The target is a DUF5348 domain-containing protein from Eubacteriales.

Target sequence: MKIGFLQKREDGRFELQDENGNYITYFTSGEPIEIFVEGYGWVTGRVEYSDNYGGYYFYNSEGRHRSLYNGIKARCN

Starting nanobody, numbered sequentially: EVQLVESGGGLVQAGGSLRLSCAASGFISSLAQYTWYRQAPGKEREWVAAIEGSGRTFYADSVKGRFTISRDNSKNTVYLQMNSLKPEDTAVYYCNVDDFGTPSSPGPYWGQGTQVTVSS

The predicted pose of the binder on its target:
Amino acid sequence: MKIGFLQKREDGRFELQDENGNYITYFTSGEPIEIFVEGYGWVTGRVEYSDNYGGYYFYNSEGRHRSLYNGIKARCN
Amino acid sequence: EVQLVESGGGLVQAGGSLRLSCAASGFISSLAQYTWYRQAPGKEREWVAAIEGSGRTFYADSVKGRFTISRDNSKNTVYLQMNSLKPEDTAVYYCNVDDFGTPSSPGPYWGQGTQVTVSS
């Protein structure tokens, strides 16, 4: 399990960085991700694309949507 | 069902200030996240700022130090204080709420937007 913080790239995709800002991996449409949501803990979902979010956002099987932005704590396999 | 109404936009000279409001109707949990986006003509919608249920705030680099997001849970309202405005801030500003505590209709909820025009 890789854990880190999201950072938006020049191309609009998010990458996962460690606490020192070092690259770990990146996400594109359909790729699984877990994000830490205050009050709910780790929430499983995937990265998807929508013009309404100006790019990539979080979506899960329960139909939950969430904006992604720099500094979100995230993890993946 | 939740509805969002943005207000407070207008025409302002560069260097000026505006305060946007986004009022939500319906039930919104105290853990909900509010987000401001903006969209200029012919451009993709751009994330601007977010405030989490805890009060933690996040800003796009282009607005950091000039814009402040805040919330008043008693009024189901989020604010965006915009200082030191630039022509590049000209856009329609949209608010969004994501509420994991509303199980039957989790969102996304978007407002209709408010126009901000910054003249040079």
């Amino acid at each position: 399990m890789k854990i880190g913080f999201l950072q938006k790239r020049e191309d609009g995709r998010f990458e996962l960085q460690d606490e020192n800002g070092n690259y770990i991996t990146y996400f594109t449409s359909g790729e699984p991700i877990e994000i830490f949501v205050e009050g709910y803990g780790w929430v499983t979902g995937r990265v998807e694309y929508s013009d309404n979010y100006g790019g990539y956002y979080f979506y899960n099987s329960e139909g939950r949507h969430r904006s992604l932005y720099n500094g979100i704590k995230a993890r993946c396999n | 069902e939740v509805q969002l109404v943005e207000s407070g936009g207008g025409l302002v000279q560069a260097g000026g200030s505006l305060r946007l409001s986004c009022a939500a109707s319906g039930f919104i949990s105290s853990l909900a996240q509010y987000t401001w986006y903006r969209q200029a003509p012919g451009k993709e919608r751009e994330w601007v700022a977010a405030i989490e249920g805890s009060g933690r705030t996040f800003y796009a680099d282009s607005v950091k130090g000039r814009f402040t997001i805040s919330r008043d849970n008693s009024k189901n309202t989020v604010y965006l204080q915009m200082n030191s405005l630039k022509p590049e801030d000209t856009a329609v500003y949209y608010c969004n709420v994501d509420d994991f505590g509303t199980p039957s209709s989790p969102g996304p909820y978007w407002g209709q937007g408010t126009q901000v025009t910054v003249s040079s």

All structures here are computed, and each effect comes from comparing predicted interfaces rather than from measurement.

## Step 1: E52D/R56F

Is E52D/R56F bad news for predicted binding? Yes, very bad, and no reliable complex emerges. In CDR2, Glu52 hydrogen-bonds to target Tyr69, while Arg56 only grazes target Glu38. The shorter aspartate may not reach the tyrosine, but either mutation could be responsible. The starting design remains the template.

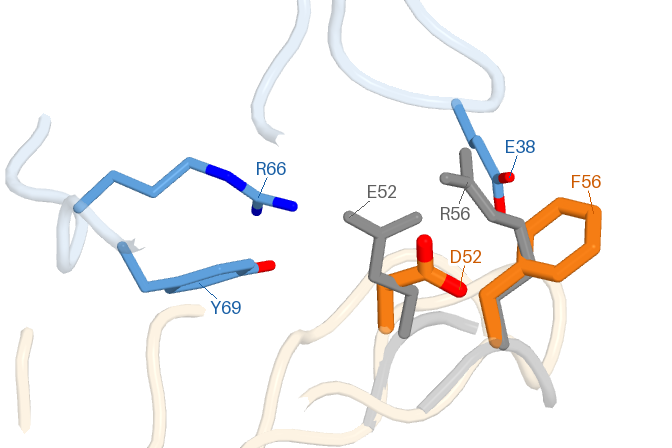
E52D/R56F overlaid on the template's pose near target Glu38, Arg66 and Tyr69, with old side chains gray, new ones orange and target residues blue. Dashes in these pictures mark polar contacts in a single prediction; the text goes by what most predictions agree on, which may be fewer bonds.

## Step 2: L31Y/R56L

Will the target be bound less tightly after L31Y/R56L? Yes, far less, the prediction says. CDR1's Leu31 lies against target Gly39 and Tyr40, whereas tyrosine shifts to Glu38 and Gly39. Leu56 makes no lasting contact. CDR3 also loses backbone hydrogen bonds to target Arg64, so the bulkier ring may disturb the neighbouring loop.

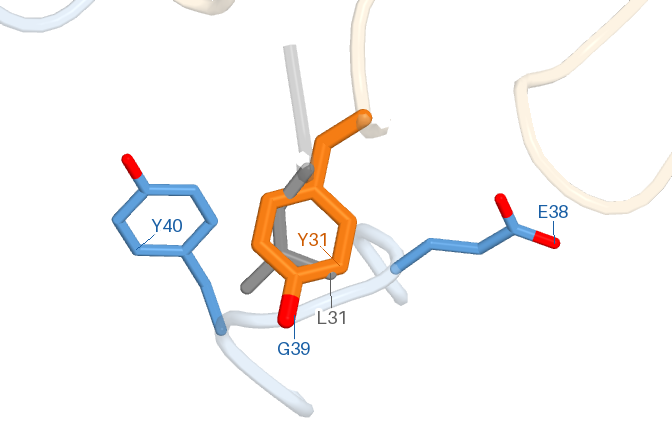
L31Y beside target Glu38, Gly39 and Tyr40.

## Step 3: L31S/T35S

Is L31S/T35S something I'd regret ordering? Not really; predicted binding is about unchanged. In CDR1, Ser31 gives up leucine's packing, while Ser35 hydrogen-bonds to target Ser67, which threonine only brushed. Binder Gln33 loses target Tyr69. Gains and losses may cancel, and the template stays.

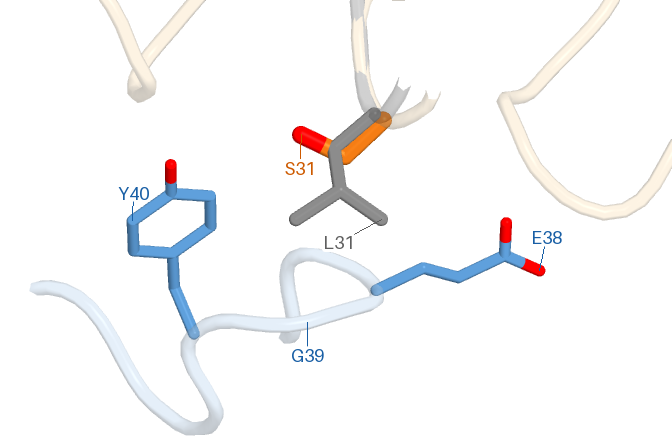
L31S near target Glu38, Gly39 and Tyr40.

## Step 4: A50L/P108W

May I ask whether A50L/P108W is bad news for binding? Yes, it is predicted to be far worse, with no trustworthy pose. CDR2's Ala50 sits against target Tyr69, and CDR3's Pro108 against target Tyr53 and His65. Both replacements are larger, so either might crowd a close fit.

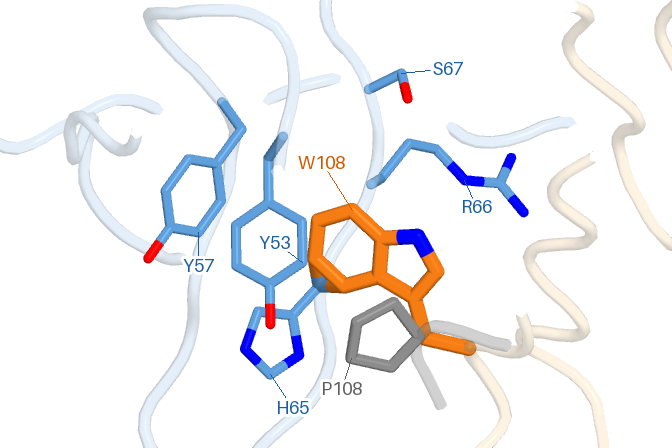
P108W among target Tyr53, Tyr57, His65, Arg66 and Ser67.

## Step 5: A50D/E52D

Does A50D/E52D loosen the expected hold on the target? Yes, greatly, and the binder cannot be placed with confidence. Both CDR2 positions normally meet target Tyr69. Asp50 would press a charge against its ring, and Asp52 may lose the hydrogen bond. E52D has now appeared in two setbacks, though never alone.

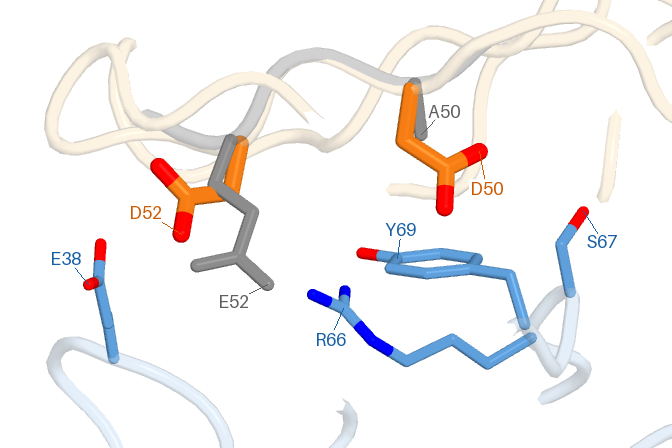
A50D/E52D overlaid on the template's pose near target Glu38, Arg66, Ser67 and Tyr69.

## Step 6: F100L/P103K

Would I regret ordering F100L/P103K? No, it improves predicted binding and becomes the template. In CDR3, Leu100 keeps phenylalanine's packing against target Val37, Tyr40, Val43, Arg64 and Arg66, though not its backbone bond to Arg64. Pro103 hardly met the target, and Lys103 has no steady partner. Leucine may fit this greasy patch better, or removing proline may relax the loop.

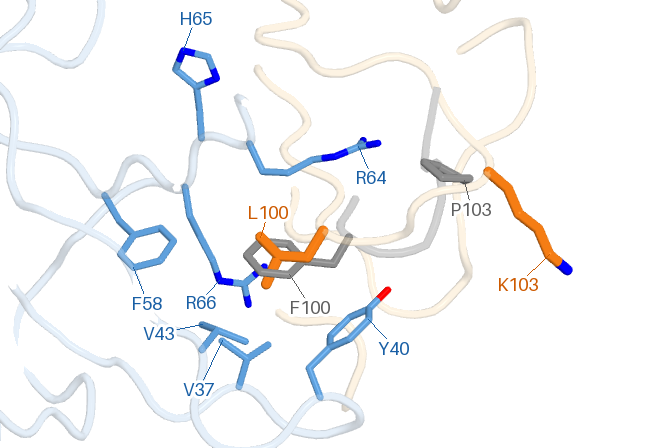
F100L/P103K with target Val37, Tyr40, Val43, Arg64 and Arg66.

## Step 7: S29R/L100F

Is S29R/L100F bad news for modelled binding? Yes, very bad. CDR1's residue 29 only skims target Tyr40, before and after. The restored Phe100 fills the same patch and also reaches target Phe58, but binder Gln33 and Thr35 lose hydrogen bonds to target Ser67. The larger ring may displace the binder, although the arginine could also be at fault.

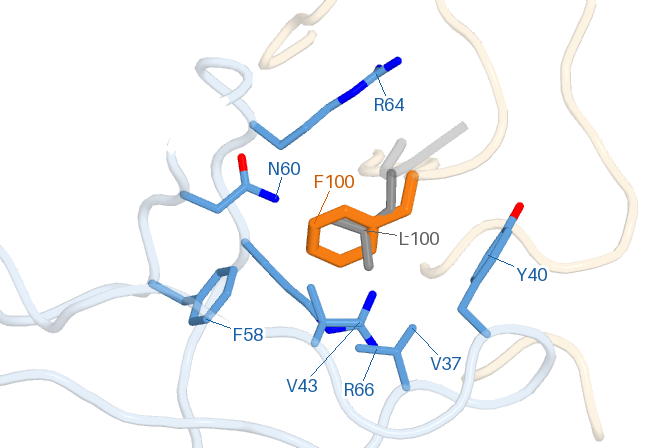
L100F among target Val37, Tyr40, Val43, Phe58, Arg64 and Arg66.

## Step 8: F58Y/S104V

Will the target be bound less tightly after F58Y/S104V? No, more tightly by prediction, making this the template. CDR2's Tyr58 rests against target Tyr69 as phenylalanine did. CDR3's Val104 loses serine's side-chain bond to target Arg64 but keeps the backbone one. The gain may be indirect: binder Glu52 and Arg56 form salt bridges with target Arg66 and Glu38 respectively, and binder Asn96 bonds to target Ser67.

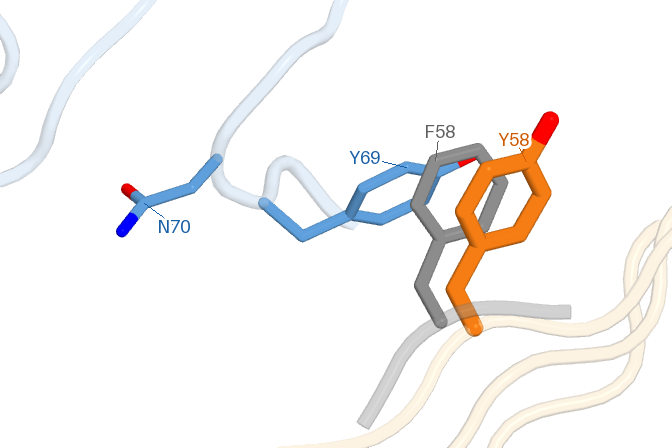
F58Y beside target Tyr69 and Asn70.

## Step 9: Q33L/Y58F

Is Q33L/Y58F an order I'd regret? No, computed binding improves, and both mutations enter the template. CDR1's Leu33 trades glutamine's contacts with target Ser67 for packing against Tyr69, while still touching Arg66. Leucine plausibly suits that ring and the arginine's hydrocarbon stem. Phe58 stays against Tyr69, and binder Asp98 gains hydrogen bonds to Ser67. The new salt bridges vanish, so they appear dispensable.

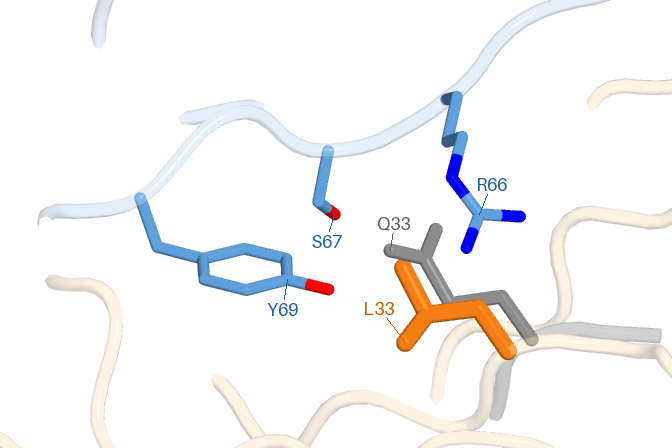
Q33L with target Arg66, Ser67 and Tyr69.

## Step 10: D99P/L100Y

Does D99P/L100Y spell bad news for binding? Yes, the prediction is far worse and yields no dependable pose. In CDR3, Asp99 bonds to target Arg64 through its backbone, which proline would constrain. Tyrosine would bring bulk and a hydroxyl into Leu100's hydrophobic patch. Either could explain the drop.

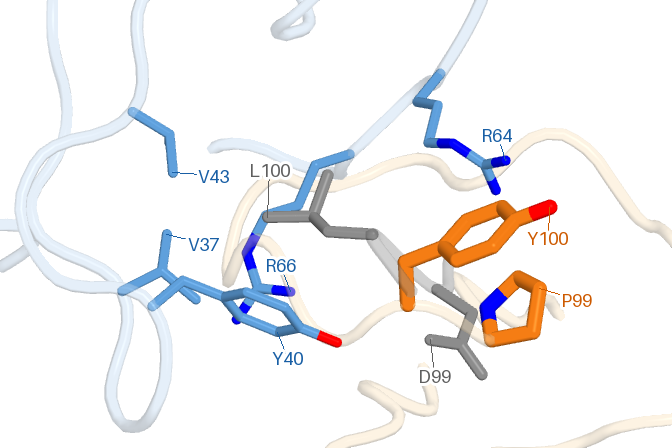
D99P/L100Y overlaid on the template's pose near target Val37, Tyr40, Val43, Arg64 and Arg66.

## Step 11: E52M/S54V

Is the target held less tightly after E52M/S54V? Yes, much less in the model, which finds no convincing complex. The mutations remove the CDR2 side chains that hydrogen-bond to target Tyr69 (Glu52) and Glu38 (Ser54). Relieving the like-charge clash between Glu52 and Glu38 apparently does not compensate.

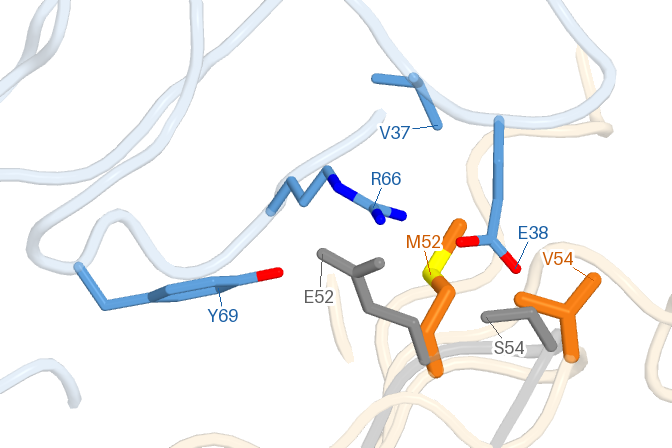
E52M/S54V overlaid on the template's pose near target Val37, Glu38, Arg66 and Tyr69.

## Step 12: S29E/D98Y

Would ordering S29E/D98Y leave me with regrets? Probably; predicted binding falls steeply and the pose becomes uncertain. Ser29 is peripheral, but CDR3's Asp98 hydrogen-bonds to target Tyr53 and Ser67 and nestles against His65 and Arg66. A large ring in that polar site is the likelier cause.

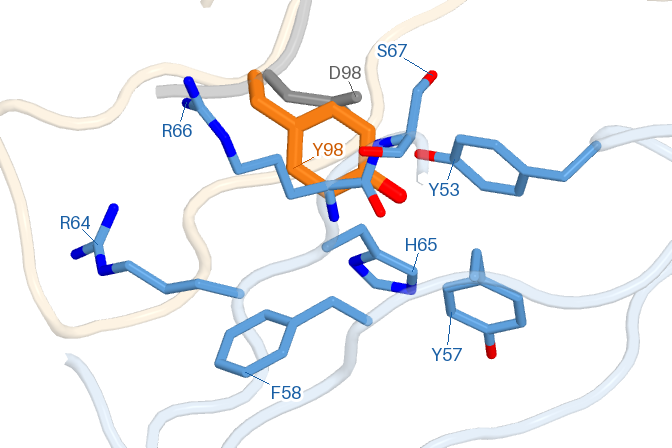
D98Y overlaid on the template's pose near target Tyr53, His65, Arg66 and Ser67.

## Step 13: L31S/F58W

May I ask if L31S/F58W is bad news for binding? Yes, it is computed to be far worse, without a credible pose. Serine would shed Leu31's packing against target Gly39 and Tyr40, but it was tolerated in step 3, on an earlier template. Suspicion therefore leans toward tryptophan, perhaps too large for Phe58's place beside target Tyr69.

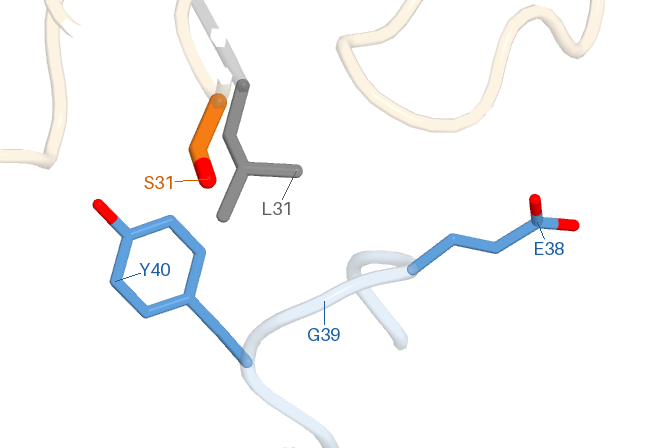
L31S with target Glu38, Gly39 and Tyr40.

## Step 14: F58Y/D98E

Will binding be less tight after F58Y/D98E? Yes, it is predicted to weaken. Binder Tyr58 still meets target Tyr69, and Glu98 keeps aspartate's contacts while also leaning on target Tyr53. However, binder Asn96 loses its bond to target Ser67. The longer acid may unsettle this network, though the tyrosine's share is unknown.

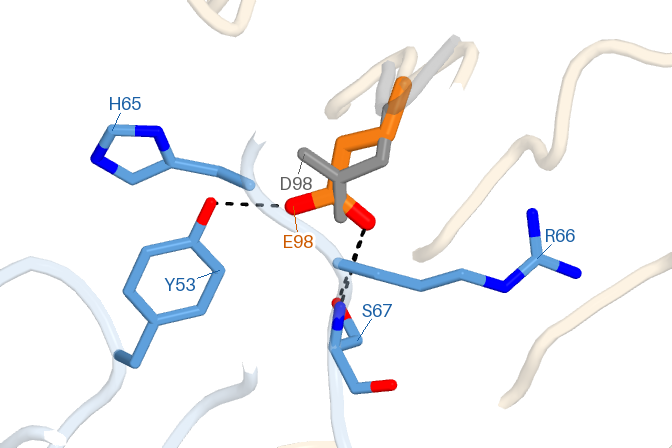
D98E among target Tyr53, His65, Arg66 and Ser67.

## Step 15: S54V/N96D

Is S54V/N96D a purchase I'd regret? Probably; modelled binding gets worse. Val54 touches target Glu38 without serine's hydrogen bond, and CDR3's Asp96 bonds to target His65 instead of Ser67. Binder Asp98 gains a salt bridge to target Arg66 but loses bonds to Tyr53 and the Ser67 backbone, possibly a poor trade. The pose survives Val54, hinting that Met52 mattered in step 11.

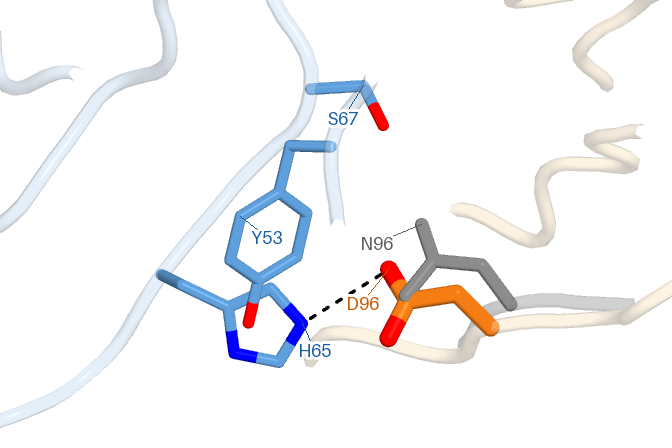
N96D near target Tyr53, His65 and Ser67.

## Step 16: T35Y/D98Y

Is T35Y/D98Y bad news for expected binding? Yes, very bad, with no well-defined complex. CDR1's Thr35 and CDR3's Asp98 both hydrogen-bond to target Ser67, where there is probably little room for rings. The result echoes step 12, which shares D98Y.

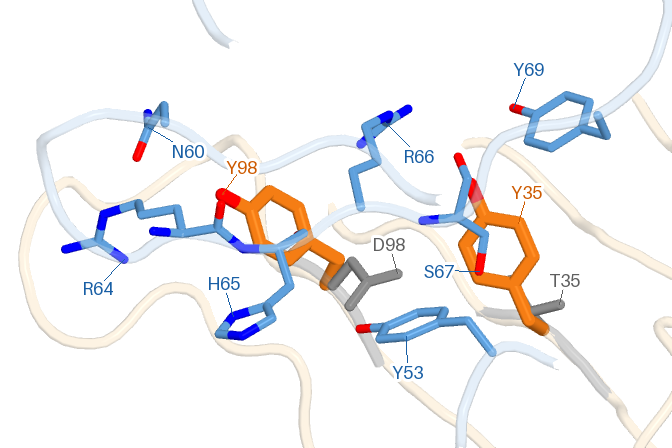
T35Y/D98Y overlaid on the template's pose near target Tyr53, His65, Arg66, Ser67 and Tyr69.

## Step 17: L33H/F58Y

Will the target be gripped less tightly after L33H/F58Y? Yes, far less, by prediction. His33 keeps leucine's packing against target Arg66 and Tyr69 and adds hydrogen bonds to both, while binder Tyr58 stays against Tyr69. Yet binder Glu52 loses its own bond to that tyrosine, perhaps displaced by histidine. The contacts do not fully explain so large a drop.

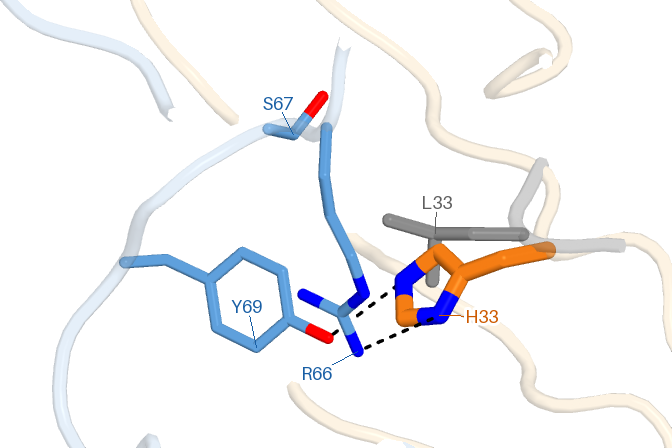
L33H beside target Arg66, Ser67 and Tyr69.

## What the predictions favor

The best design comes from step 9 and carries Q33L/F100L/P103K/S104V. It has a confidently modelled interface and is predicted to bind far better than the start.

Final sequence: EVQLVESGGGLVQAGGSLRLSCAASGFISSLALYTWYRQAPGKEREWVAAIEGSGRTFYADSVKGRFTISRDNSKNTVYLQMNSLKPEDTAVYYCNVDDLGTKVSPGPYWGQGTQVTVSS

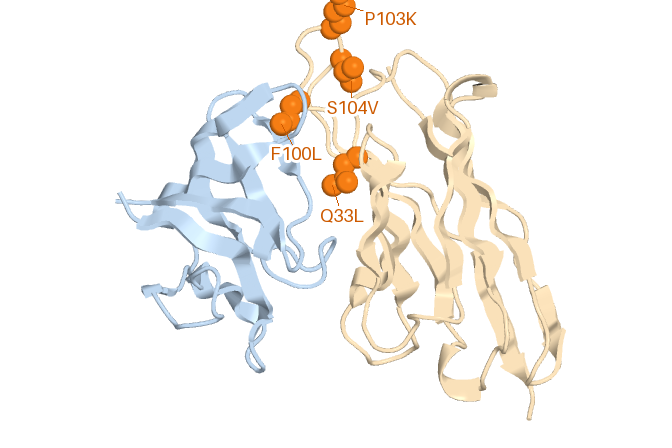
The final complex, with the target pale blue, the binder pale orange and the changed side chains as orange spheres.

Mutations always came in pairs, so individual preferences are inferences. Around target Tyr69, the predictions favor binder Leu33, a small Ala50 and Phe58 alongside framework Trp47, with Glu52 supplying a hydrogen bond. The patch formed by target Val37, Tyr40 and Val43 appears to prefer leucine at binder position 100, while the surrounding CDR3 backbone bonds to target Arg64.

Target Ser67 suits compact polar partners at binder positions 35, 96 and 98, and target Glu38 suits a donor such as Ser54. Framework Tyr37, Arg45 and Trp110 cover target Asn52 and Tyr53, though they were never varied.

The predictions argue against added bulk at binder positions 35, 50, 58, 98, 100 and 108, against replacing Glu52, and against assuming that extra hydrogen bonds or salt bridges mean tighter binding.